# A nanobody against an Mrr-like domain, change by change

A glutamate near the end of a target helix sits cradled in the starting nanobody's CDR2 loop, hydrogen-bonded to a run of its backbone. The target is a Bacillus protein containing a restriction system Mrr-like N-terminal domain, and the sequence here may cover only one domain. All structures and binding effects described below are computed predictions rather than measurements.

Target sequence: MTCRQKFKKGMLPPASKFRLEILTLLKERGNEGALIRELYPEIANNLNLSYEQREILVNSKAELRYHNFSRSACTTLAKKGLVRGKEEIEDKSRANRWFISKKGINYLNQIK

Starting binder: EVQLVESGGGLVQPGGSLRLSCAASGFDFDYYAMSWVRQAPGKGLEWVATIYAGGRRTDYVDSVKGRFTISRDNAKKSLYLQMNSLRAEDTAVYYCAKDEYPGRKFDYRGQGTLVTVSS

The predicted pose of the binder on its target:
């Protein structure tokens, strides 16, 4: 019998943990900011993602699911005013370089 | 306005150690990466080391790796360079610099502190 399981909520840490980790990494970077792809290894390591969790793909199989979660977390953080994105062209593709905002720094200081 | 004041230079024999300090004011120190750059007699500026705003990530020019340690104290608005196993080639004026991304332009630096490594 073959049973294909879809990705289910709970196979990866909750989105709030991704958001907190990304804020923490961007605070380290300060004015340097980061492209999200520069943060993927540290996100996976610091959230203690298992080998299996790091291999989960989005349904289209176009990318790793935890990469997708990380990008979605950046969008949510931006809507909350905790980070700011600046579009950057790198190797003929466009991506946001993300920067922590003053509000984001204050948020991290409050929740210690 | 940005102010950076270096100290701790001096005359030291080869193999010796020095610790440089830099006091910063006039900007949000803990939001900026900071660098040490140096200028040997008759030479241009050479980047030495950078420390990221949070203080955990560092980068060094190959010639000083394993000998120099950059650090910062964001509460004291201070930048440091611990220099061990000094060599004659390390003789230079050392500058503390506010590292502005992109481009690593060192337009904001102090007056410098002289390090002389000589027998």
């Amino acid at each position: 019998m073959t049973c294909r399981q879809k990705f289910k909520k709970g196979m990866l840490p909750p989105a709030s943990k991704f958001r907190l980790e990304i804020l923490t990494l961007l605070k380290e970077r300060g004015n340097e900011g980061a492209l999200i792809r520069e943060l993927y290894p540290e996100i996976a390591n610091n959230l203690n993602l298992s080998y299996e969790q790091r291999e989960i793909l989005v349904n289209s199989k176009a990318e790793l699911r935890y990469h997708n979660f990380s990008r979605s977390a950046c969008t949510t953080l931006a809507k909350k005013g905790l980070v700011r994105g600046k579009e950057e062209i790198e190797d003929k593709s466009r991506a946001n370089r993300w920067f922590i905002s003053k509000k984001g720094i204050n948020y991290l200081n409050q929740i210690k | 306005e940005v102010q950076l004041v270096e100290s701790g230079g001096g005359l030291v024999q080869p193999g010796g150690s020095l610790r440089l300090s830099c006091a910063a004011s006039g900007f949000d120190f803990d939001y900026y990466a900071m660098s040490w750059v140096r200028q040997a007699p008759g030479k241009g500026l050479e980047w030495v080391a950078t420390i990221y705003a949070g203080g955990r990530r560092t980068d060094y020019v190959d010639s000083v790796k394993g000998r120099f340690t950059i650090s910062r104290d964001n509460a004291k608005k201070s930048l440091y360079l611990q220099m061990n196993s000094l060599r004659a080639e390390d003789t230079a004026v050392y500058y503390c610099a506010k590292d502005e991304y992109p481009g690593r332009k060192f337009d904001y630096r102090g007056q410098g502190t002289l390090v002389t490594v000589s027998s």

Numbering runs sequentially along each chain and follows no antibody scheme. The cradled glutamate is target E28, met by binder residues 53 to 57. In the binder's CDR1, Y31 and Y32 rest against target N31, while D28 forms a salt bridge with target K102. From CDR3, binder Y101 reaches target E32 and R97. Each step changes the baseline, meaning the best design so far.

## Step 1. Y to T at position 31

Changing Y to T at position 31 of CDR1 makes predicted affinity fall sharply. The tyrosine lies against target G30 and N31, with a backbone hydrogen bond to N31. Threonine is probably too short to cover this loop, though the variant has no reliable pose to inspect.

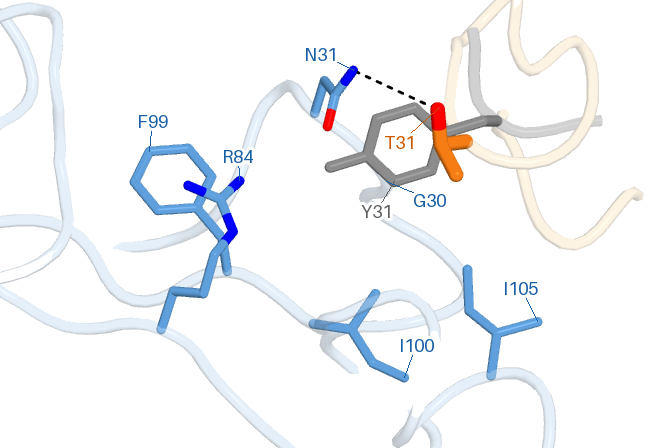
Y to T at position 31, with the old side chain gray, the new one orange and target residues, including G30 and N31, blue. Dashes in these pictures mark polar contacts in a single prediction; a bond that most other predictions lack is treated as absent in the text.

## Step 2. Y to R at position 31

With Y to R at position 31, the design ranks far worse than the baseline. Its placement on the target is uncertain. Arginine has ample reach but no aromatic ring, which suggests that length cannot replace tyrosine's broad face.

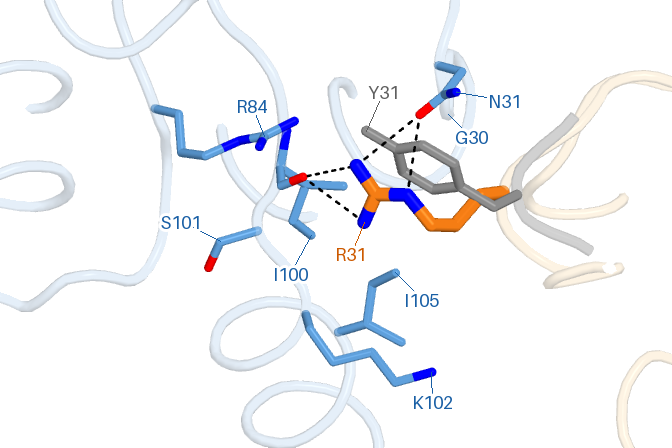
Y to R at position 31, near target G30, N31, R84 and K102.

## Step 3. Y to V at position 31

Y to V at position 31 comes out far behind in the prediction. No dependable pose emerges. Valine is hydrophobic but small and branched, so nonpolar character alone seems insufficient against target G30 and N31.

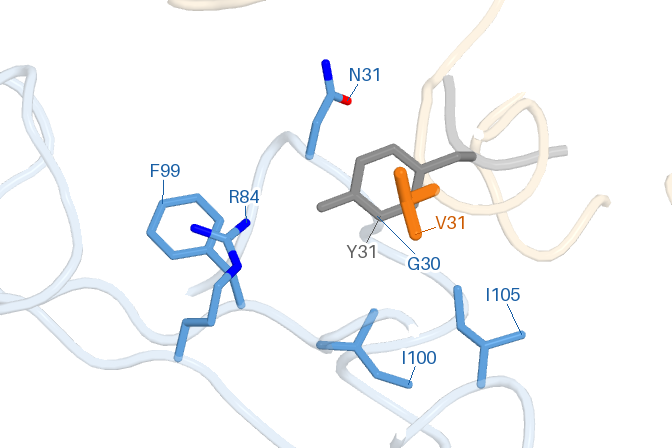
Y to V at position 31, with target G30, N31, I100 and I105.

## Step 4. A to R at position 53

Predicted affinity falls steeply with A to R at position 53 of CDR2. The alanine bonds backbone to backbone with target E28, whereas the variant cannot be placed reliably. Such a close approach may leave little room for a long side chain.

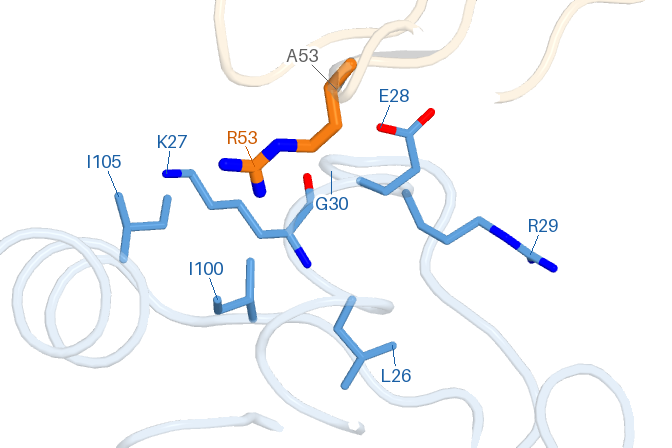
A to R at position 53, with the variant laid onto the earlier design's pose beside target K27, E28 and R29.

## Step 5. Y to W at position 31

Y to W at position 31 ranks about level with the baseline, so tyrosine stays. Tryptophan preserves the contacts with target G30 and N31 and extends to I100 and I105, while binder D28 loses its salt bridge to target K102. Gain and loss may cancel, and an aromatic ring appears to be what matters here.

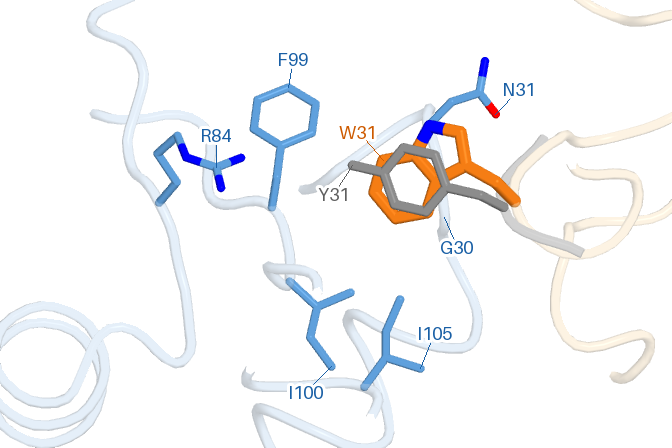
Y to W at position 31, among target G30, N31, I100 and I105.

## Step 6. R to P at position 56

The design ranks worse with R to P at position 56 of CDR2. Arginine meets target E28 through packing, a salt bridge and a backbone hydrogen bond. Proline has neither a charge nor a backbone NH, a plausible cause, although its pose is too uncertain to confirm this.

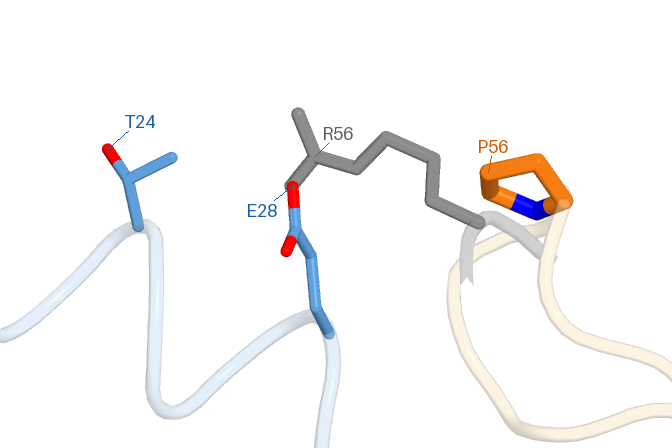
R to P at position 56, beside target T24 and E28.

## Step 7. Y to W at position 32

Predicted affinity rises with Y to W at position 32 of CDR1, and this design becomes the baseline. Both rings lean on target N31. The larger indole may cover it more fully, but the contacts alone do not explain the gain.

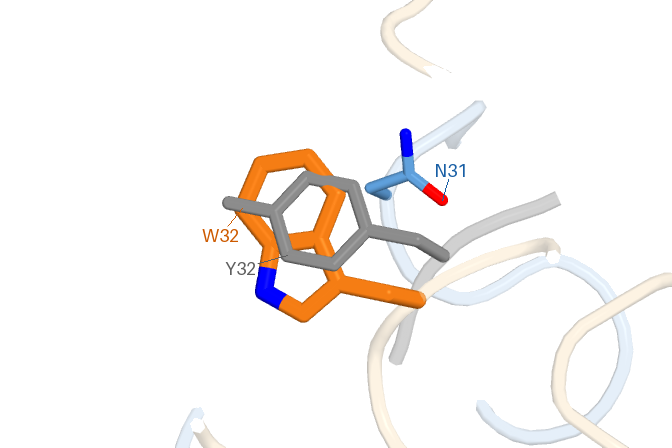
Y to W at position 32, next to target N31.

## Step 8. P to G at position 102

P to G at position 102 of CDR3 comes out behind in the prediction and is dropped. Proline makes no lasting target contact, and glycine only grazes target E32. Binder R56 regains a salt bridge to target E28 that the new baseline lacks, so the cost may lie in a more flexible CDR3.

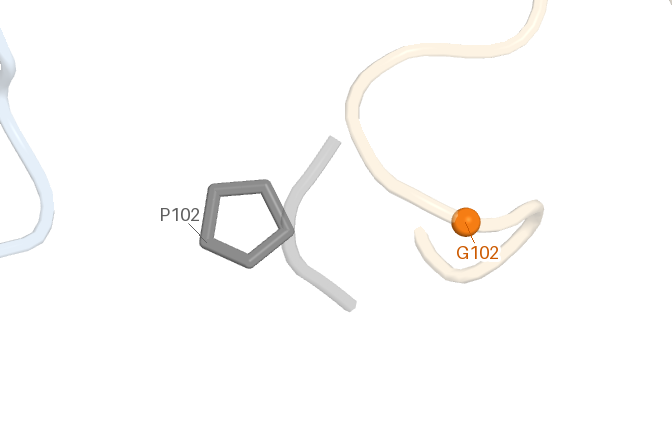
P to G at position 102, with the old binder laid onto the new pose and no target residue near enough to draw.

## Step 9. D to N at position 99

Changing D to N at position 99 of CDR3 leaves predicted affinity about the same, so aspartate stays. The neutral asparagine keeps the backbone hydrogen bond to target N31 and also bonds to E32. Binder Y101 gains hydrogen bonds to target E88 and R97, and binder R56 pairs with target E28. These polar contacts may merely replace bonds to water.

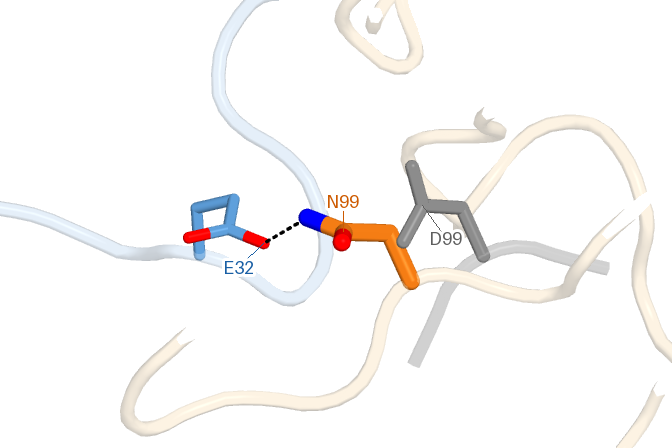
D to N at position 99, beside target E32.

## Step 10. Y to I at position 31

Y to I at position 31 ranks far worse. In this baseline, tyrosine touches target I100 as well as G30 and N31; the isoleucine variant has no trustworthy pose. As with valine, a branched aliphatic chain seems a poor substitute for a flat ring.

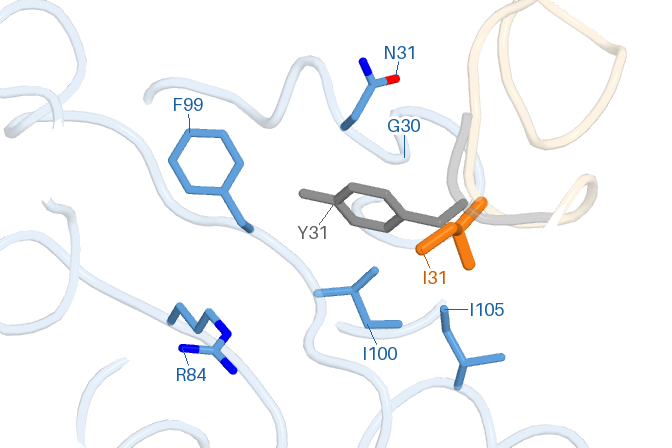
Y to I at position 31, near target G30, N31 and I100.

## Step 11. A to Q at position 53

With A to Q at position 53, predicted affinity falls a long way. Alanine's backbone bond to target E28 gives way to an uncertain pose. Since glutamine is neutral, size is a likelier explanation than charge for both this result and arginine's.

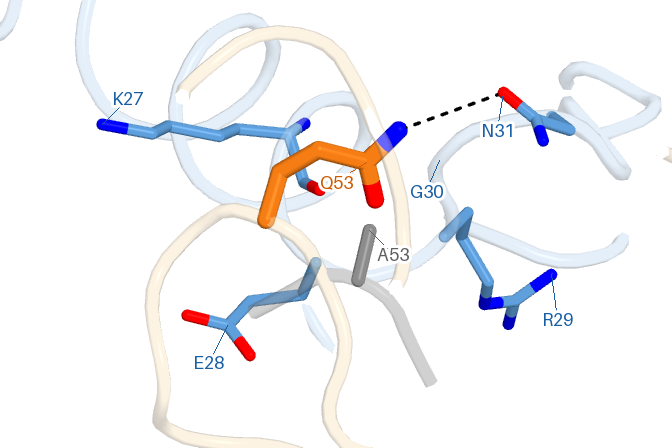
A to Q at position 53, with target K27 through N31.

## Step 12. G to H at position 54

G to H at position 54 of CDR2 ranks worse than the baseline. Glycine's backbone bond to target E28 is replaced by histidine packing, and the binder shifts. Binder A53 and R56 lose their backbone bonds to E28, and binder D28 parts from target K102. A new salt bridge from binder R57 to target E32 apparently cannot compensate.

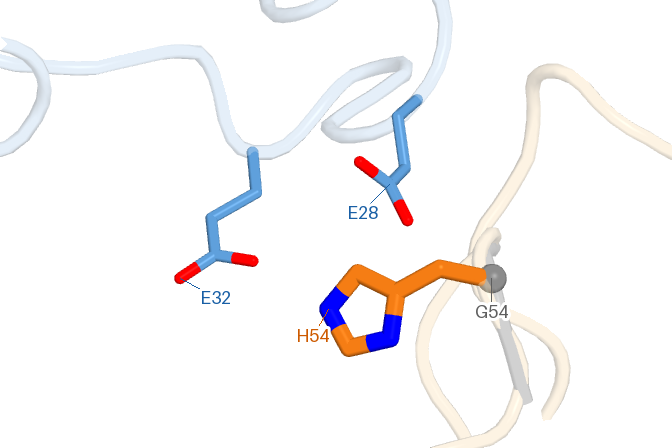
G to H at position 54, near target E28 and E32, with the old binder laid onto the new pose.

## Step 13. G to Y at position 54

G to Y at position 54 comes out roughly even in the prediction, and glycine is retained. The binder shifts and loses the same bonds as with histidine, while tyrosine settles against target R29. Binder D28 now pairs with target K27, binder R57 with target E32, and binder Y31 bonds to the backbone of target I100. This alternative arrangement may offset the losses.

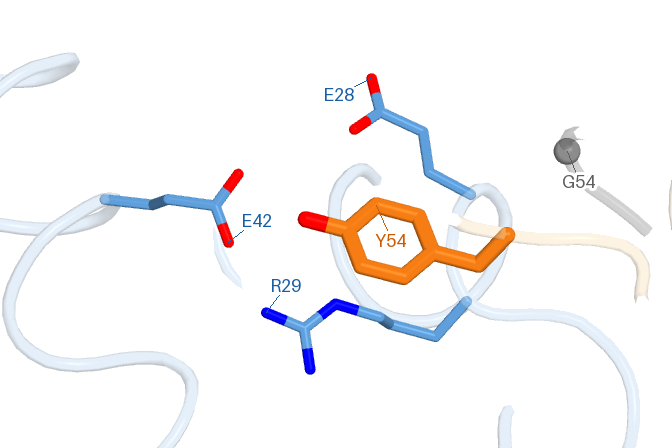
G to Y at position 54, near target E28, R29 and E42, with the old binder laid onto the new pose.

## Step 14. R to Y at position 56

Predicted affinity falls with R to Y at position 56. Tyrosine lies against target E28 and R29, and binder Y101 reaches target R94, but binder positions 53, 56 and 57 lose their backbone bonds to target E28. The added packing seems worth less than that network.

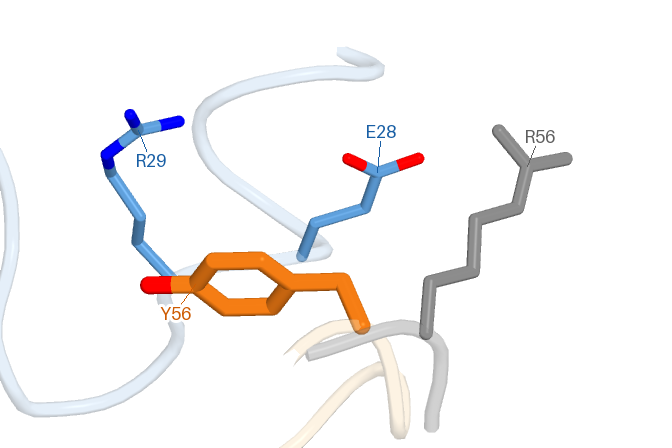
R to Y at position 56, beside target E28 and R29.

## Step 15. Y to L at position 52

Y to L at position 52 of CDR2 comes out ahead in the prediction and joins W32 in the baseline. Just before the change, the tyrosine rests on target E32; leucine contacts target R29 instead, and binder Y101 loses its packing against E32. The smaller leucine may fit better along the arginine's nonpolar stem.

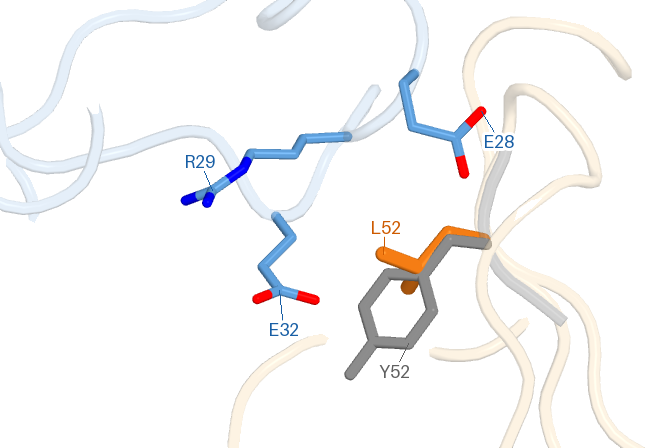
Y to L at position 52, with target E28, R29 and E32.

## Step 16. Y to R at position 31

On the updated baseline, Y to R at position 31 again ranks far worse. Tyrosine now covers target G30, N31, I100 and I105 and hydrogen-bonds to R84. Arginine yields no reliable pose; besides removing the ring, it may be repelled by target R84.

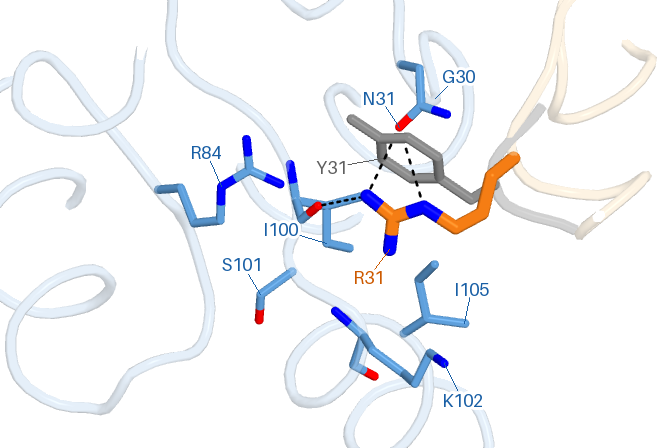
Y to R at position 31, among target N31, R84, I100 and I105.

## Step 17. G to H at position 54

Repeating G to H at position 54 makes predicted affinity fall sharply, a larger setback than in step 12. Glycine bonds to the backbone of target E28, while the histidine variant cannot be placed with confidence. Perhaps the shifted arrangement is less accessible with leucine at binder position 52.

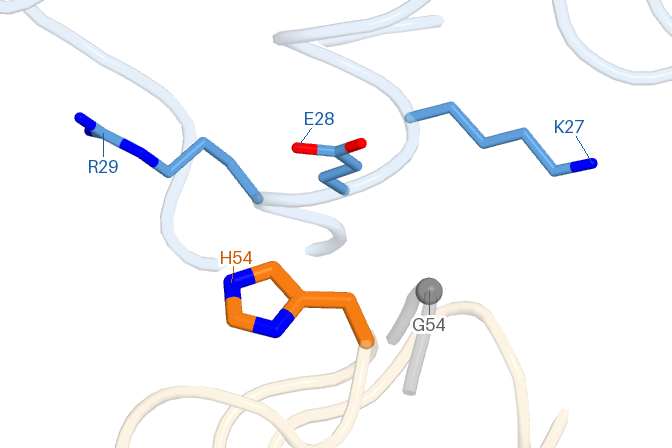
G to H at position 54, beside target K27, E28 and R29.

## Step 18. R to T at position 57

R to T at position 57 of CDR2 ranks better and is carried forward. Arginine touches target E28 and forms a salt bridge with E42, but sits near the positive R29. Threonine keeps the backbone bond to target E28 and adds a side-chain hydrogen bond to it. That bond and the relief of repulsion probably outweigh the lost salt bridge.

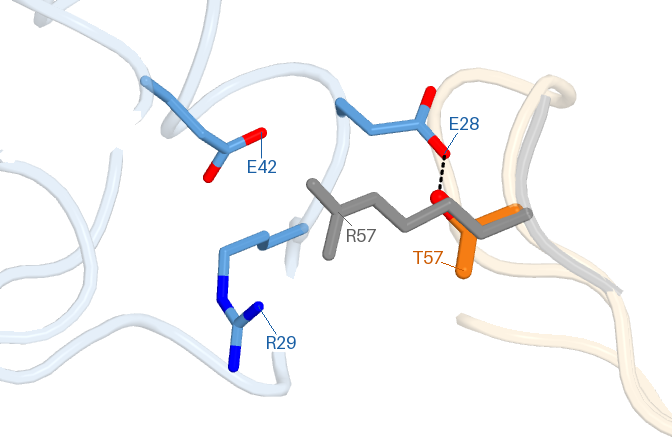
R to T at position 57, with target E28, R29 and E42.

## The resulting design

The best design combines Y to W at position 32, Y to L at position 52 and R to T at position 57. It ranks far better than the start, and its interface is predicted with moderate confidence.

Final binder: EVQLVESGGGLVQPGGSLRLSCAASGFDFDYWAMSWVRQAPGKGLEWVATILAGGRTTDYVDSVKGRFTISRDNAKKSLYLQMNSLRAEDTAVYYCAKDEYPGRKFDYRGQGTLVTVSS

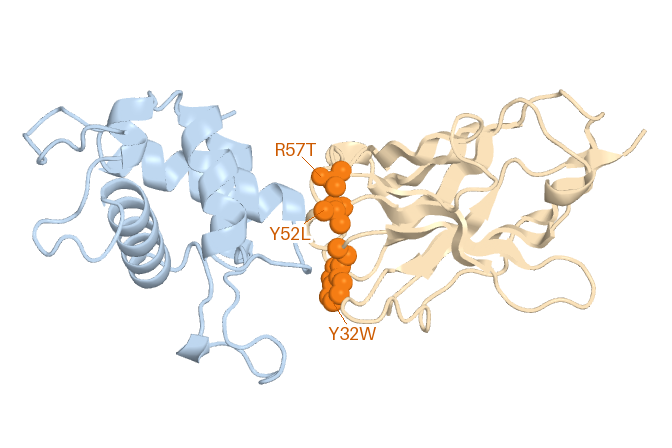
The whole final complex, with the target pale blue, the binder pale orange and side chains that differ from the start as orange spheres.

## What this target wants from a binder

The predictions favor a CDR2 whose backbone, from position 53 to 57, wraps target E28. A small alanine suits position 53, where longer side chains rank far worse. Glycine at 54 preserves the network, although tyrosine draws level in a shifted pose. Arginine is preferred at 56, leucine at 52 beside target R29, and a small, neutral hydrogen-bonding threonine at 57.

In CDR1, they favor aromatic rings around target N31: tyrosine or tryptophan at position 31 and tryptophan at 32. The backbones of binder A33 and D99 also hold target N31, while binder D28 pairs with target K102 and binder Y101 rests on target E32 in the final model.

The changes to avoid, as modelled, are nonaromatic residues at binder position 31, bulk at 53, histidine at 54, proline or tyrosine at 56, and glycine in place of proline at 102.